The target was the pre-rRNA-processing protein TSR2 homolog from Strongyloidea.

Target sequence: MASETVYPQEWKQVVDRVIVSWSGYQLGVDFSSGGPETLAKDEWFKEVVAEYIFTARGLKAEDLEDWLNNVLYTEFNLILEDDSVYPTAVFFLEALGYV

Starting nanobody, numbered sequentially along the chain: QVQLVESGGGLVQAGGSLRLSCAASGFDPRFARFHWYRQAPGKEREWVAAIQGYVGSTHYADSVKGRFTISRDNAKNTVYLQMNSLKPEDTAVYYCNVEPYLPPDGDRNYWGQGTQVTVSS

In silico complex, binder last:
Amino acid sequence: MASETVYPQEWKQVVDRVIVSWSGYQLGVDFSSGGPETLAKDEWFKEVVAEYIFTARGLKAEDLEDWLNNVLYTEFNLILEDDSVYPTAVFFLEALGYV
Amino acid sequence: QVQLVESGGGLVQAGGSLRLSCAASGFDPRFARFHWYRQAPGKEREWVAAIQGYVGSTHYADSVKGRFTISRDNAKNTVYLQMNSLKPEDTAVYYCNVEPYLPPDGDRNYWGQGTQVTVSS
């Protein structure tokens, strides 16, 4: 049965915790790197990450890393130089297995 | 597939108003950025305005601030450009552009075919 694009609450909670724990990203949010709407963009980021990872098929860590970098740059004016994007992508994909 | 169709262009006197529409399909507007661009004869395409599909934050080129308003109706998957206090230099073909984040695909930018706006003095 094909699921809708809506993800379960358990998955959203995992995504929220990962993003809240993501120190490089959170520093950008703390300094309003996305402009005046950074906090609203933070809530949006959690939604779009949850939606993408849950609904994508065959998503690989490299693809998720590229997608994350694009969103961070385009919406938040962030380029994370701490090498954290790839491990975070791997962690998201591993965590999806528990949902 | 992503489709964008602009409408609402036409001939208008300076000081007048027009409202452009961009009917969109093939993506979730919550997860996209929308833009209006314009291109006058003999000039490069120029960015005009942007709106974020979920947050609703808006941004404008300096040349149109205070005169143009971008807005969206996600239920209709439609983006608007309200153009007030029009000047002859606003004469151009106006293009709708979208950057969908889902589904991610190789182009990441999609364009409509444009609608002509002509402002007479």
């Amino acid at each position: 049965m094909a699921s809708e694009t809506v993800y379960p609450q358990e998955w959203k909670q995992v995504v929220d915790r990962v993003i809240v724990s993501w120190s490089g990203y959170q520093l950008g949010v703390d300094f309003s790197s996305g402009g005046p709407e950074t906090l609203a963009k933070d809530e949006w980021f959690k939604e779009v990450v949850a939606e993408y990872i849950f609904t994508a098929r065959g998503l690989k860590a490299e693809d998720l890393e590229d997608w994350l970098n694009n969103v961070l740059y385009t919406e938040f004016n962030l380029i994370l130089e701490d090498d954290s994007v790839y491990p975070t992508a791997v962690f998201f994909l591993e965590a999806l297995g528990y949902v | 597939q992503v489709q964008l169709v602009e409408s609402g262009g036409g001939l208008v006197q300076a000081g007048g108003s027009l409202r452009l529409s961009c009917a969109a399909s093939g993506f979730d507007p919550r997860f996209a950025r929308f833009h209006w661009y314009r291109q006058a004869p003999g000039k490069e395409r120029e960015w005009v305005a942007a709106i974020q599909g979920y947050v609703g934050s808006t941004h404008y080129a300096d040349s149109v601030k205070g005169r143009f308003t971008i807005s969206r109706d996600n239920a209709k998957n439609t983006v608007y450009l309200q153009m007030n206090s029009l000047k002859p230099e606003d004469t151009a073909v106006y293009y709708c552009n979208v950057e969908p984040y889902l589904p991610p695909d190789g182009d990441r930018n999609y364009w409509g075919q444009g609608t002509q706006v002509t402002v007479s003095s």

All structures and effects on binding described here came from computational prediction, not laboratory measurement.

The first candidate made the substitutions Phe31Asn+Pro104Ala in the binder. Phe31, in CDR1, lay against the target's Trp44, Glu47, Val48 and Glu51, while Pro104, in CDR3, touched target Tyr52. Swapping in the pair left predicted binding about the same. Asn31 hydrogen-bonded to Trp44 and still touched Val48, and Ala104 stayed against Tyr52. The new hydrogen bond may have offset the lost aromatic surface. The starting design remained the parent, the design on which further candidates were built.

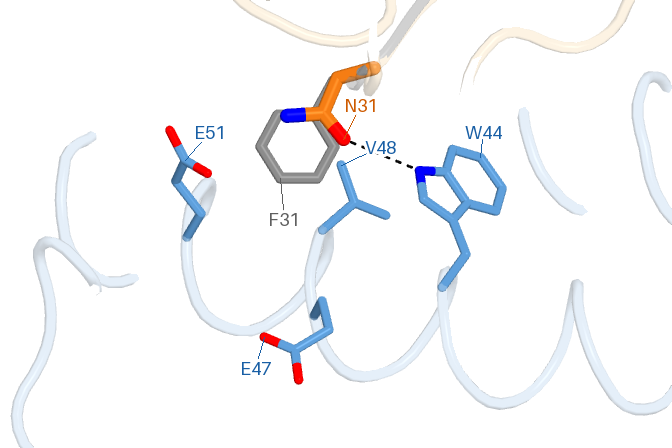
Phe31Asn, with the old side chain in gray, the new one in orange, and target Trp44, Glu47, Val48 and Glu51 in blue. Each close-up shows one of several predicted models, with close polar atoms joined by dashes; only those that persist from model to model count as bonds in the text.

Phe31Met+Tyr101Ser changed the same phenylalanine along with a CDR3 tyrosine. Tyr101 rested against target Trp44, Val71 and Glu75, with a hydrogen bond to Glu75 and a backbone hydrogen bond to target Trp67. Introduced into the parent, the pair produced a large loss in predicted binding. The binder could not be placed reliably, possibly because serine was too short to fill the tyrosine's space.

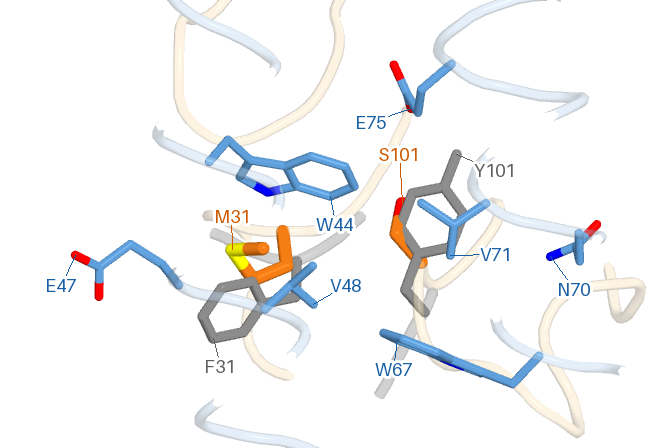
Phe31Met+Tyr101Ser laid onto the parent's pose, near target Trp44, Val48, Trp67, Val71 and Glu75.

Arg30Thr+Tyr54Phe altered binder residues that both met target Trp44, Arg30 in CDR1 through a backbone hydrogen bond and Tyr54 in CDR2 through packing. Here, predicted binding suffered severely. Thr30 and Phe54 each kept the old interaction, so the contacts did not explain the loss.

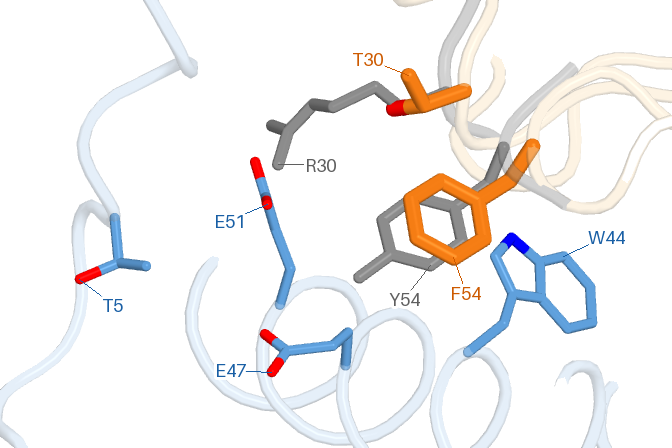
Arg30Thr+Tyr54Phe beside target Thr5, Trp44, Glu47 and Glu51.

Glu99Thr+Pro103Ser lay in CDR3, where Glu99 only grazed target Thr74 and Pro103 had no lasting contact. Swapping these in gave a stronger predicted binder, which became the parent. Thr99 brushed target Asn70, Ser103 made no steady contact, and the binder's Arg30 and Tyr54 now reached target Met1. Removing a negative charge near an acidic surface may have helped, as may freeing the loop from a proline, but the effects could not be separated.

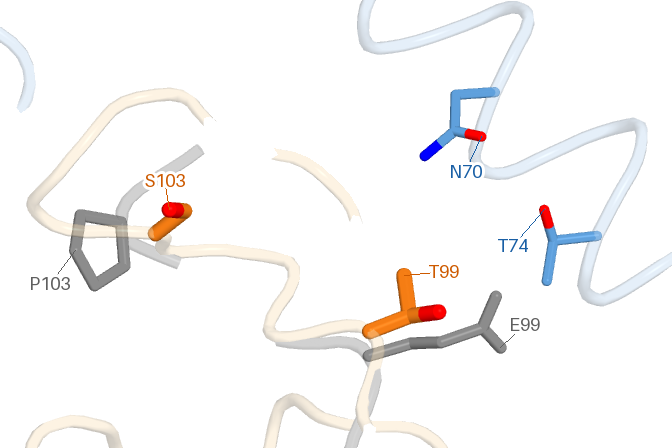
Glu99Thr+Pro103Ser with target Asn70 and Thr74.

Phe31Ile+Leu102Lys replaced the ring lying along the target's Trp44 helix and a CDR3 leucine that touched target Glu51 and Tyr52. In the new parent, these produced a steep fall in predicted binding. No dependable complex emerged. Lysine could in principle have paired with Glu51, but any such benefit was perhaps outweighed by disturbed nonpolar packing.

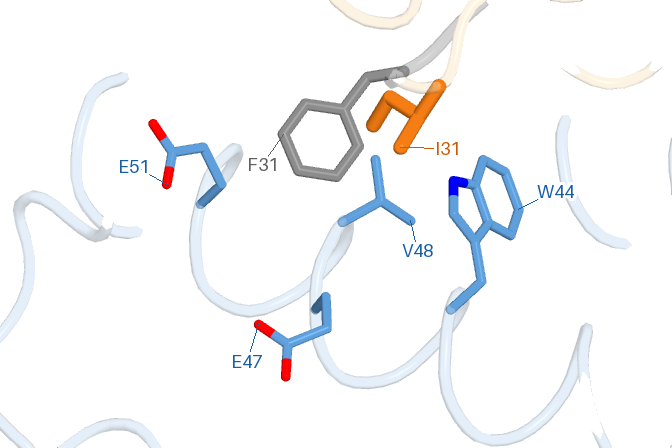
Phe31Ile overlaid on the parent's pose, with target Trp44, Glu47, Val48 and Glu51.

Phe31Pro+Tyr101Trp exchanged aromatic residues that shared target Trp44, with Tyr101 also hydrogen-bonding to target Glu75. Modelled binding suffered greatly, and the binder's position became uncertain. Proline restricts the backbone, while tryptophan is bulkier than tyrosine and lacks its hydroxyl, so either could have spoiled the fit.

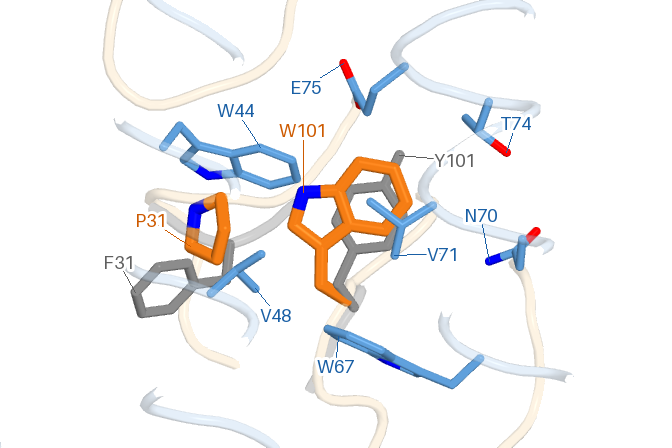
Phe31Pro+Tyr101Trp set onto the parent's pose, among target Trp44, Val48, Trp67, Val71 and Glu75.

Phe31Trp+Arg33Lys stayed within CDR1. Phe31 covered the target helix from Trp44 to Glu51, and Arg33 formed a salt bridge with target Glu75 while lying near the like charge of target Lys41. Swapping in the pair left the nanobody a weaker predicted binder. The pose shifted: Trp31 met target Lys41, Trp44 and Glu75, Lys33 paired with Glu51, and the contacts with target Met1 disappeared. Keeping a ring and a positive charge was apparently not enough to preserve the arrangement.

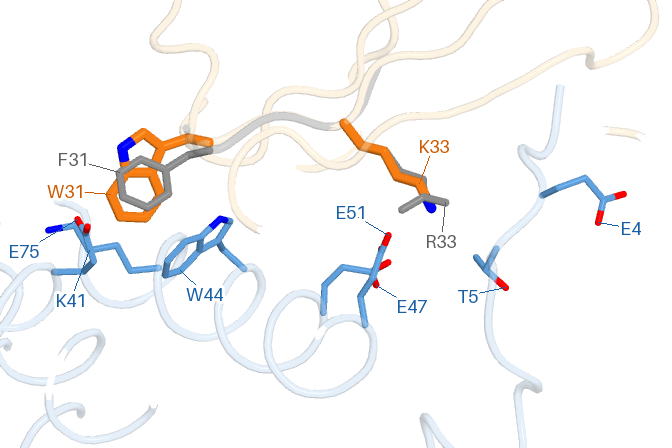
Phe31Trp+Arg33Lys, with the parent laid onto the new pose, near target Lys41, Trp44, Glu51 and Glu75.

Phe31Trp+Leu102Phe enlarged binder side chains that both touched target Glu51, the leucine also meeting target Tyr52. Introduced into the parent, they produced a loss in computed binding. Both new rings kept the old partners, and binder Tyr101 gained target Thr74, although the contacts with target Met1 were lost. Extra bulk may have nudged the binder without improving its fit.

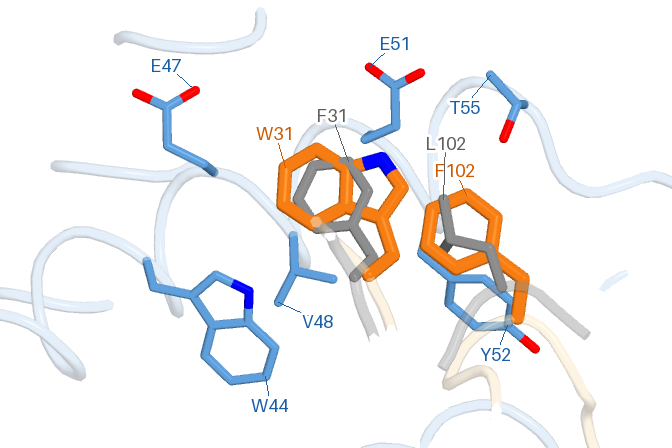
Phe31Trp+Leu102Phe against target Trp44, Glu47, Val48, Glu51 and Tyr52.

Tyr101Arg+Leu102Val changed neighbours in CDR3, the tyrosine sitting among target Trp44, Val71 and Glu75 and the leucine beside target Glu51 and Tyr52. With this pair, predicted binding suffered heavily, and no trustworthy pose was found. A positive charge near Glu75 seemingly could not make up for the packing of the original side chains.

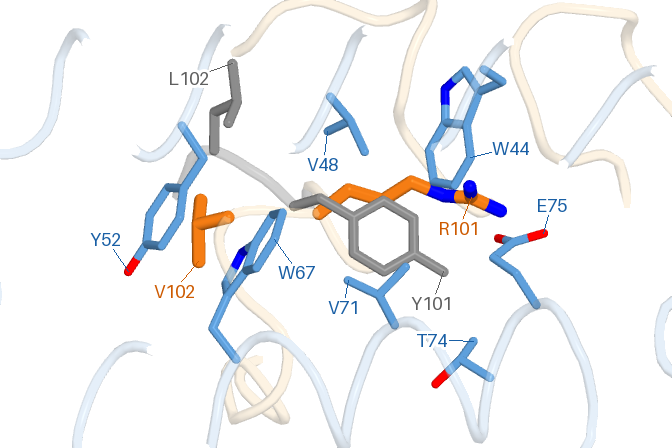
Tyr101Arg+Leu102Val laid onto the parent's pose, with target Trp44, Tyr52, Trp67, Val71 and Glu75.

Val55Trp+Tyr101Met combined another replacement of that tyrosine with a change in CDR2, where Val55 nestled against target Glu37, Ala40, Lys41 and Trp44. Swapping them in left a far weaker predicted binder with no settled position. Tryptophan may have crowded the valine's site, and methionine could not supply the tyrosine's ring or hydroxyl.

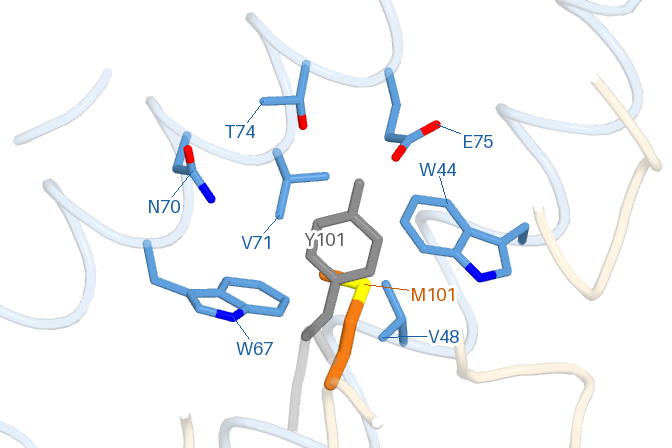
Tyr101Met among target Trp44, Trp67, Val71, Thr74 and Glu75.

Ser57Asp+Gly106Ser involved a CDR2 serine that touched target Glu37 and a CDR3 glycine with no consistent contact. Introduced into the parent, the pair produced a gain in predicted binding and was carried forward. Asp57 still touched Glu37 and added a salt bridge to target Lys41, despite the like charge of target Glu75 nearby. Ser106 found no steady partner. Elsewhere, binder Tyr101 gained target Thr74, and binder Arg108 lost target Asn70. The salt bridge was the likeliest explanation, though an effect of Ser106 on loop shape remained possible.

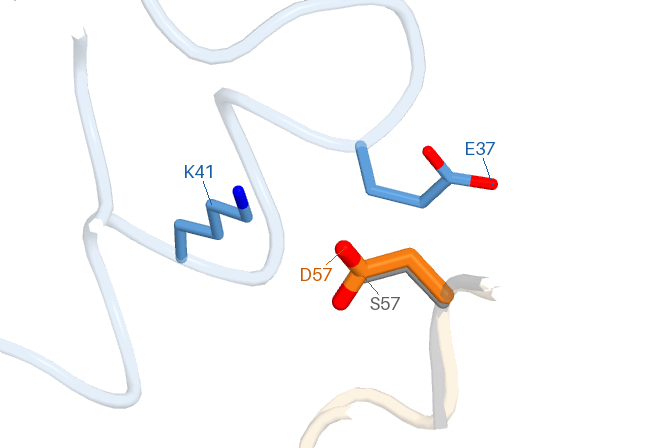
Ser57Asp beside target Glu37 and Lys41.

Asp57Asn+Tyr101His replaced the aspartate paired with target Lys41 and the tyrosine bonded to target Trp67 and Glu75. Predicted binding suffered sharply, and the complex could not be modelled with confidence. Neutral asparagine cannot form a salt bridge, and histidine's smaller ring probably could not match the tyrosine's reach.

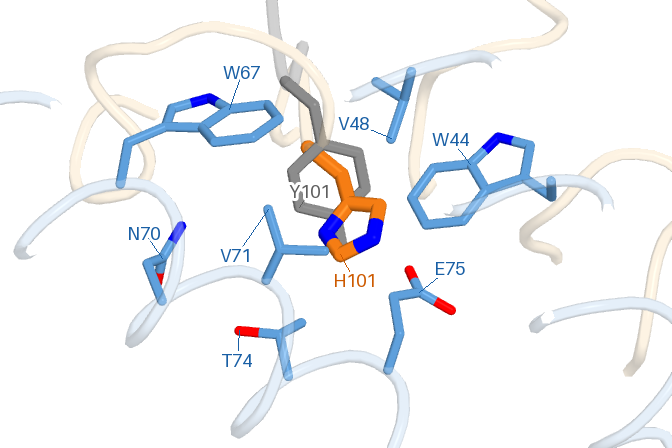
Tyr101His superimposed on the parent's pose, near target Trp44, Trp67, Val71 and Glu75.

Arg33Gly+Leu102Phe changed the arginine that bridged to target Glu75 and the leucine beside target Glu51 and Tyr52. Swapping in both made the predicted binding much weaker and left the pose unresolved. Phe102 had been compatible with a defined pose earlier, which cast suspicion on Gly33, although the two candidates differed elsewhere too.

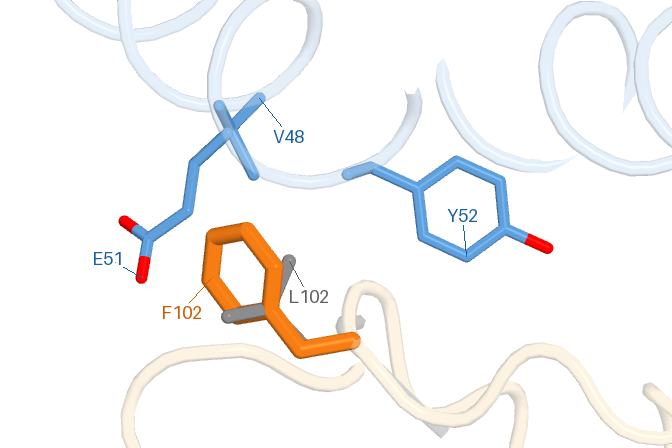
Leu102Phe with target Val48, Glu51 and Tyr52.

Phe31Val+Tyr54Ile put branched aliphatic residues in place of rings that leaned on target Trp44, with Tyr54 also touching target Met1. In the parent, this produced a large drop in computed binding, with no reliable placement. Shorter side chains that branch close to the backbone may have covered the tryptophan poorly.

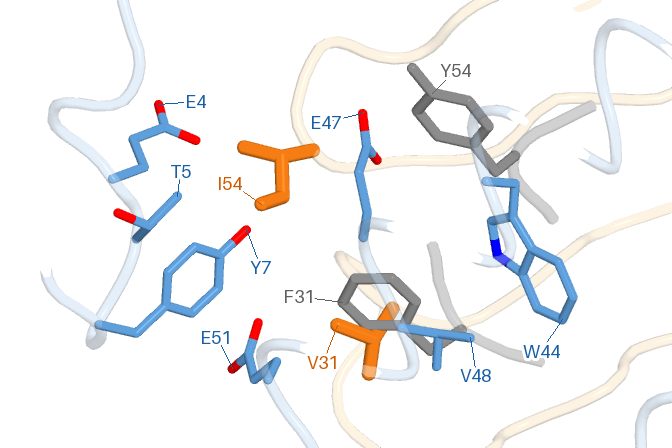
Phe31Val+Tyr54Ile near target Trp44, Glu47, Val48 and Glu51.

Gln52Asn+Asp57Ser shortened a CDR2 glutamine that touched target Trp44 and Glu75, and returned the partner of target Lys41 to serine. Predicted binding suffered. Asn52 hydrogen-bonded to Glu75 but no longer reached Trp44, while Ser57 kept only its contact with target Glu37. The result fitted a useful role for the salt bridge, without excluding a cost from Asn52.

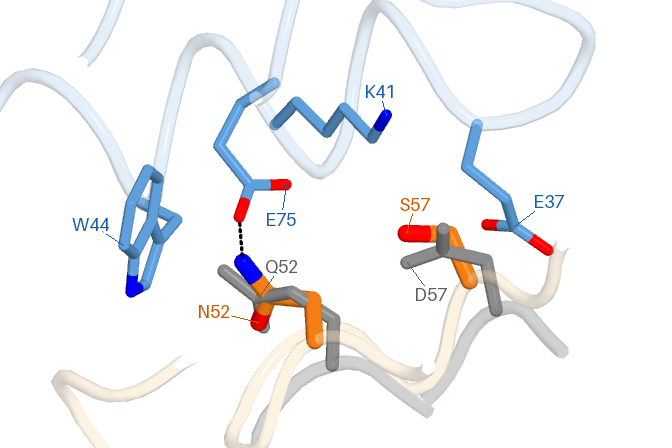
Gln52Asn+Asp57Ser with target Glu37, Lys41, Trp44 and Glu75.

Phe31Val+Arg33Asn replaced the CDR1 ring on the target's Trp44 helix and the arginine paired with target Glu75. Swapping these in left a much poorer predicted binder whose orientation was unclear. Giving up packing surface and a salt bridge together probably left CDR1 with too little hold.

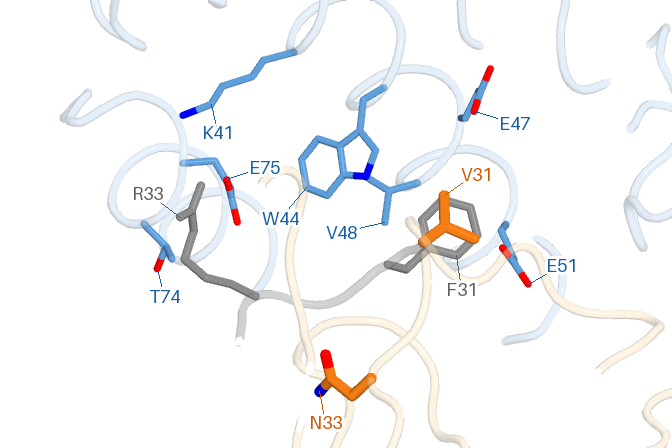
Phe31Val+Arg33Asn beside target Lys41, Trp44, Val48, Glu51 and Glu75.

Gln52Tyr+Val55Ile added bulk to CDR2, where Gln52 met target Trp44 and Glu75, and Val55 met target Glu37, Ala40, Lys41 and Trp44. Introduced into the parent, the pair produced a major loss in predicted binding. No convincing complex formed, perhaps because this part of the interface had little spare room.

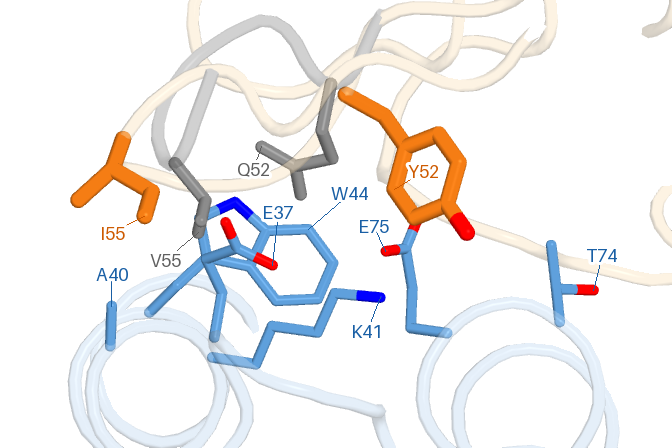
Gln52Tyr+Val55Ile laid onto the parent's pose, with target Glu37, Ala40, Lys41, Trp44 and Glu75.

Asp57Glu+Pro104Gln lengthened the acid paired with target Lys41 and replaced a CDR3 proline that by now only skimmed target Tyr52. Predicted binding improved, and this candidate became the parent. Glu57 kept the aspartate's interactions. Gln104 lay against target Tyr52 and Ala56 and hydrogen-bonded to the backbone of target Arg57. Meanwhile, binder Gln52 and Val55 lost target Trp44, and binder Tyr101 lost target Thr74. The glutamine's longer reach and amide group plausibly drove the gain, but neither substitution was tested alone.

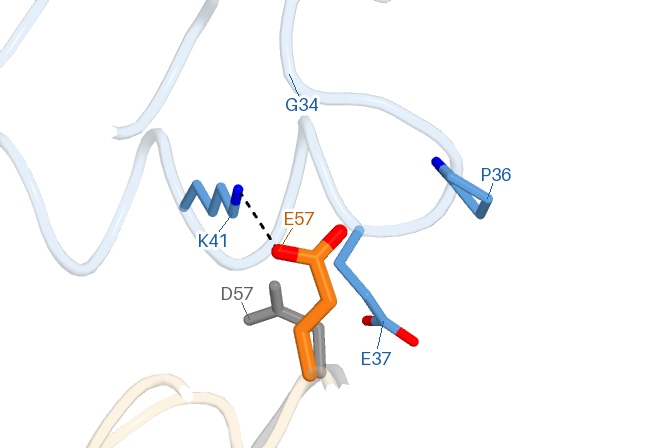
Asp57Glu near target Gly34, Pro36, Glu37 and Lys41.

Arg33Tyr+Gln52Tyr changed binder residues that both touched target Glu75, the arginine also forming a salt bridge with it. Swapping in the tyrosines left a far weaker predicted binder that could not be positioned with any certainty. Loss of the charge pair and crowding around Glu75 were both plausible causes.

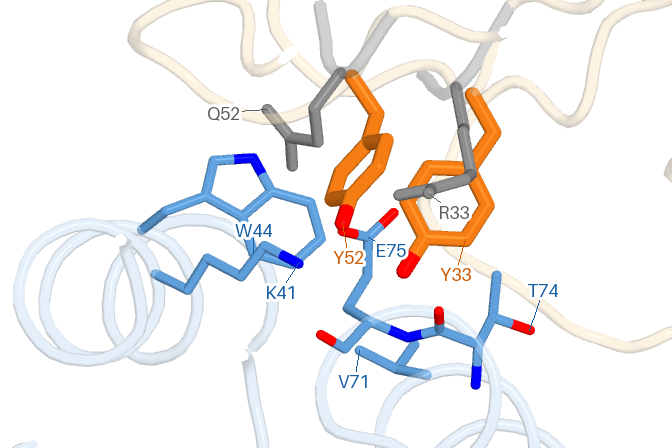
Arg33Tyr+Gln52Tyr overlaid on the parent's pose, with target Lys41, Trp44, Val71, Thr74 and Glu75.

The best design overall carried Ser57Glu+Glu99Thr+Pro103Ser+Pro104Gln+Gly106Ser. It was predicted to bind far better than the starting nanobody, and its interface was modelled with confidence.

Final sequence: QVQLVESGGGLVQAGGSLRLSCAASGFDPRFARFHWYRQAPGKEREWVAAIQGYVGETHYADSVKGRFTISRDNAKNTVYLQMNSLKPEDTAVYYCNVTPYLSQDSDRNYWGQGTQVTVSS

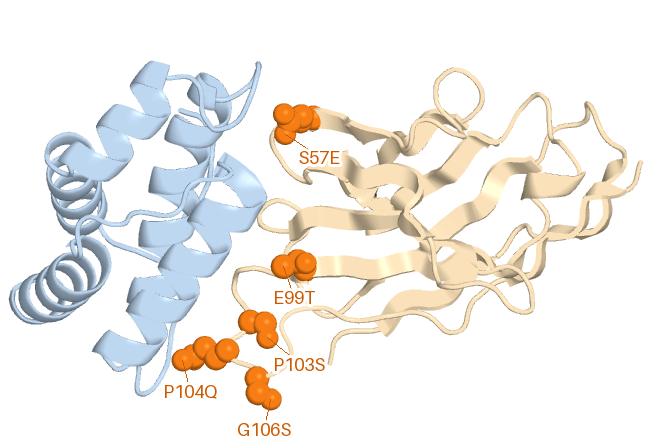
The final complex, with the target in pale blue, the binder in pale orange, and side chains that differ from the start as orange spheres.

The predictions favored a binder that surrounded target Trp44 and met the nearby charges with opposite ones. Binder Tyr101 supplied a ring and hydrogen bonds among target Trp44, Trp67, Val71 and Glu75, and every candidate that replaced it fared far worse. Binder Phe31 and Tyr54 added aromatic packing on Trp44, and binder Arg30 added a backbone hydrogen bond. A ring at position 31 was not indispensable, since a hydrogen-bonding asparagine was tolerated alongside Pro104Ala. Moderately sized side chains suited the surrounding binder positions, with nonpolar Val55 and Leu102 and polar Gln52.

Around that core, the predictions favored arginine at binder position 33 for target Glu75, an acid at 57 for target Lys41, and glutamine at 104 to reach the backbone of target Arg57. The binder's small, neutral Thr99, Ser103 and Ser106 accompanied gains without making firm contacts. Because substitutions always came in pairs, these individual preferences remained inferences. On that evidence, the changes to avoid in the binder were replacing Tyr101, Tyr54 or Arg33, removing the acid at 57, and adding bulk at 31, 52, 55 or 102.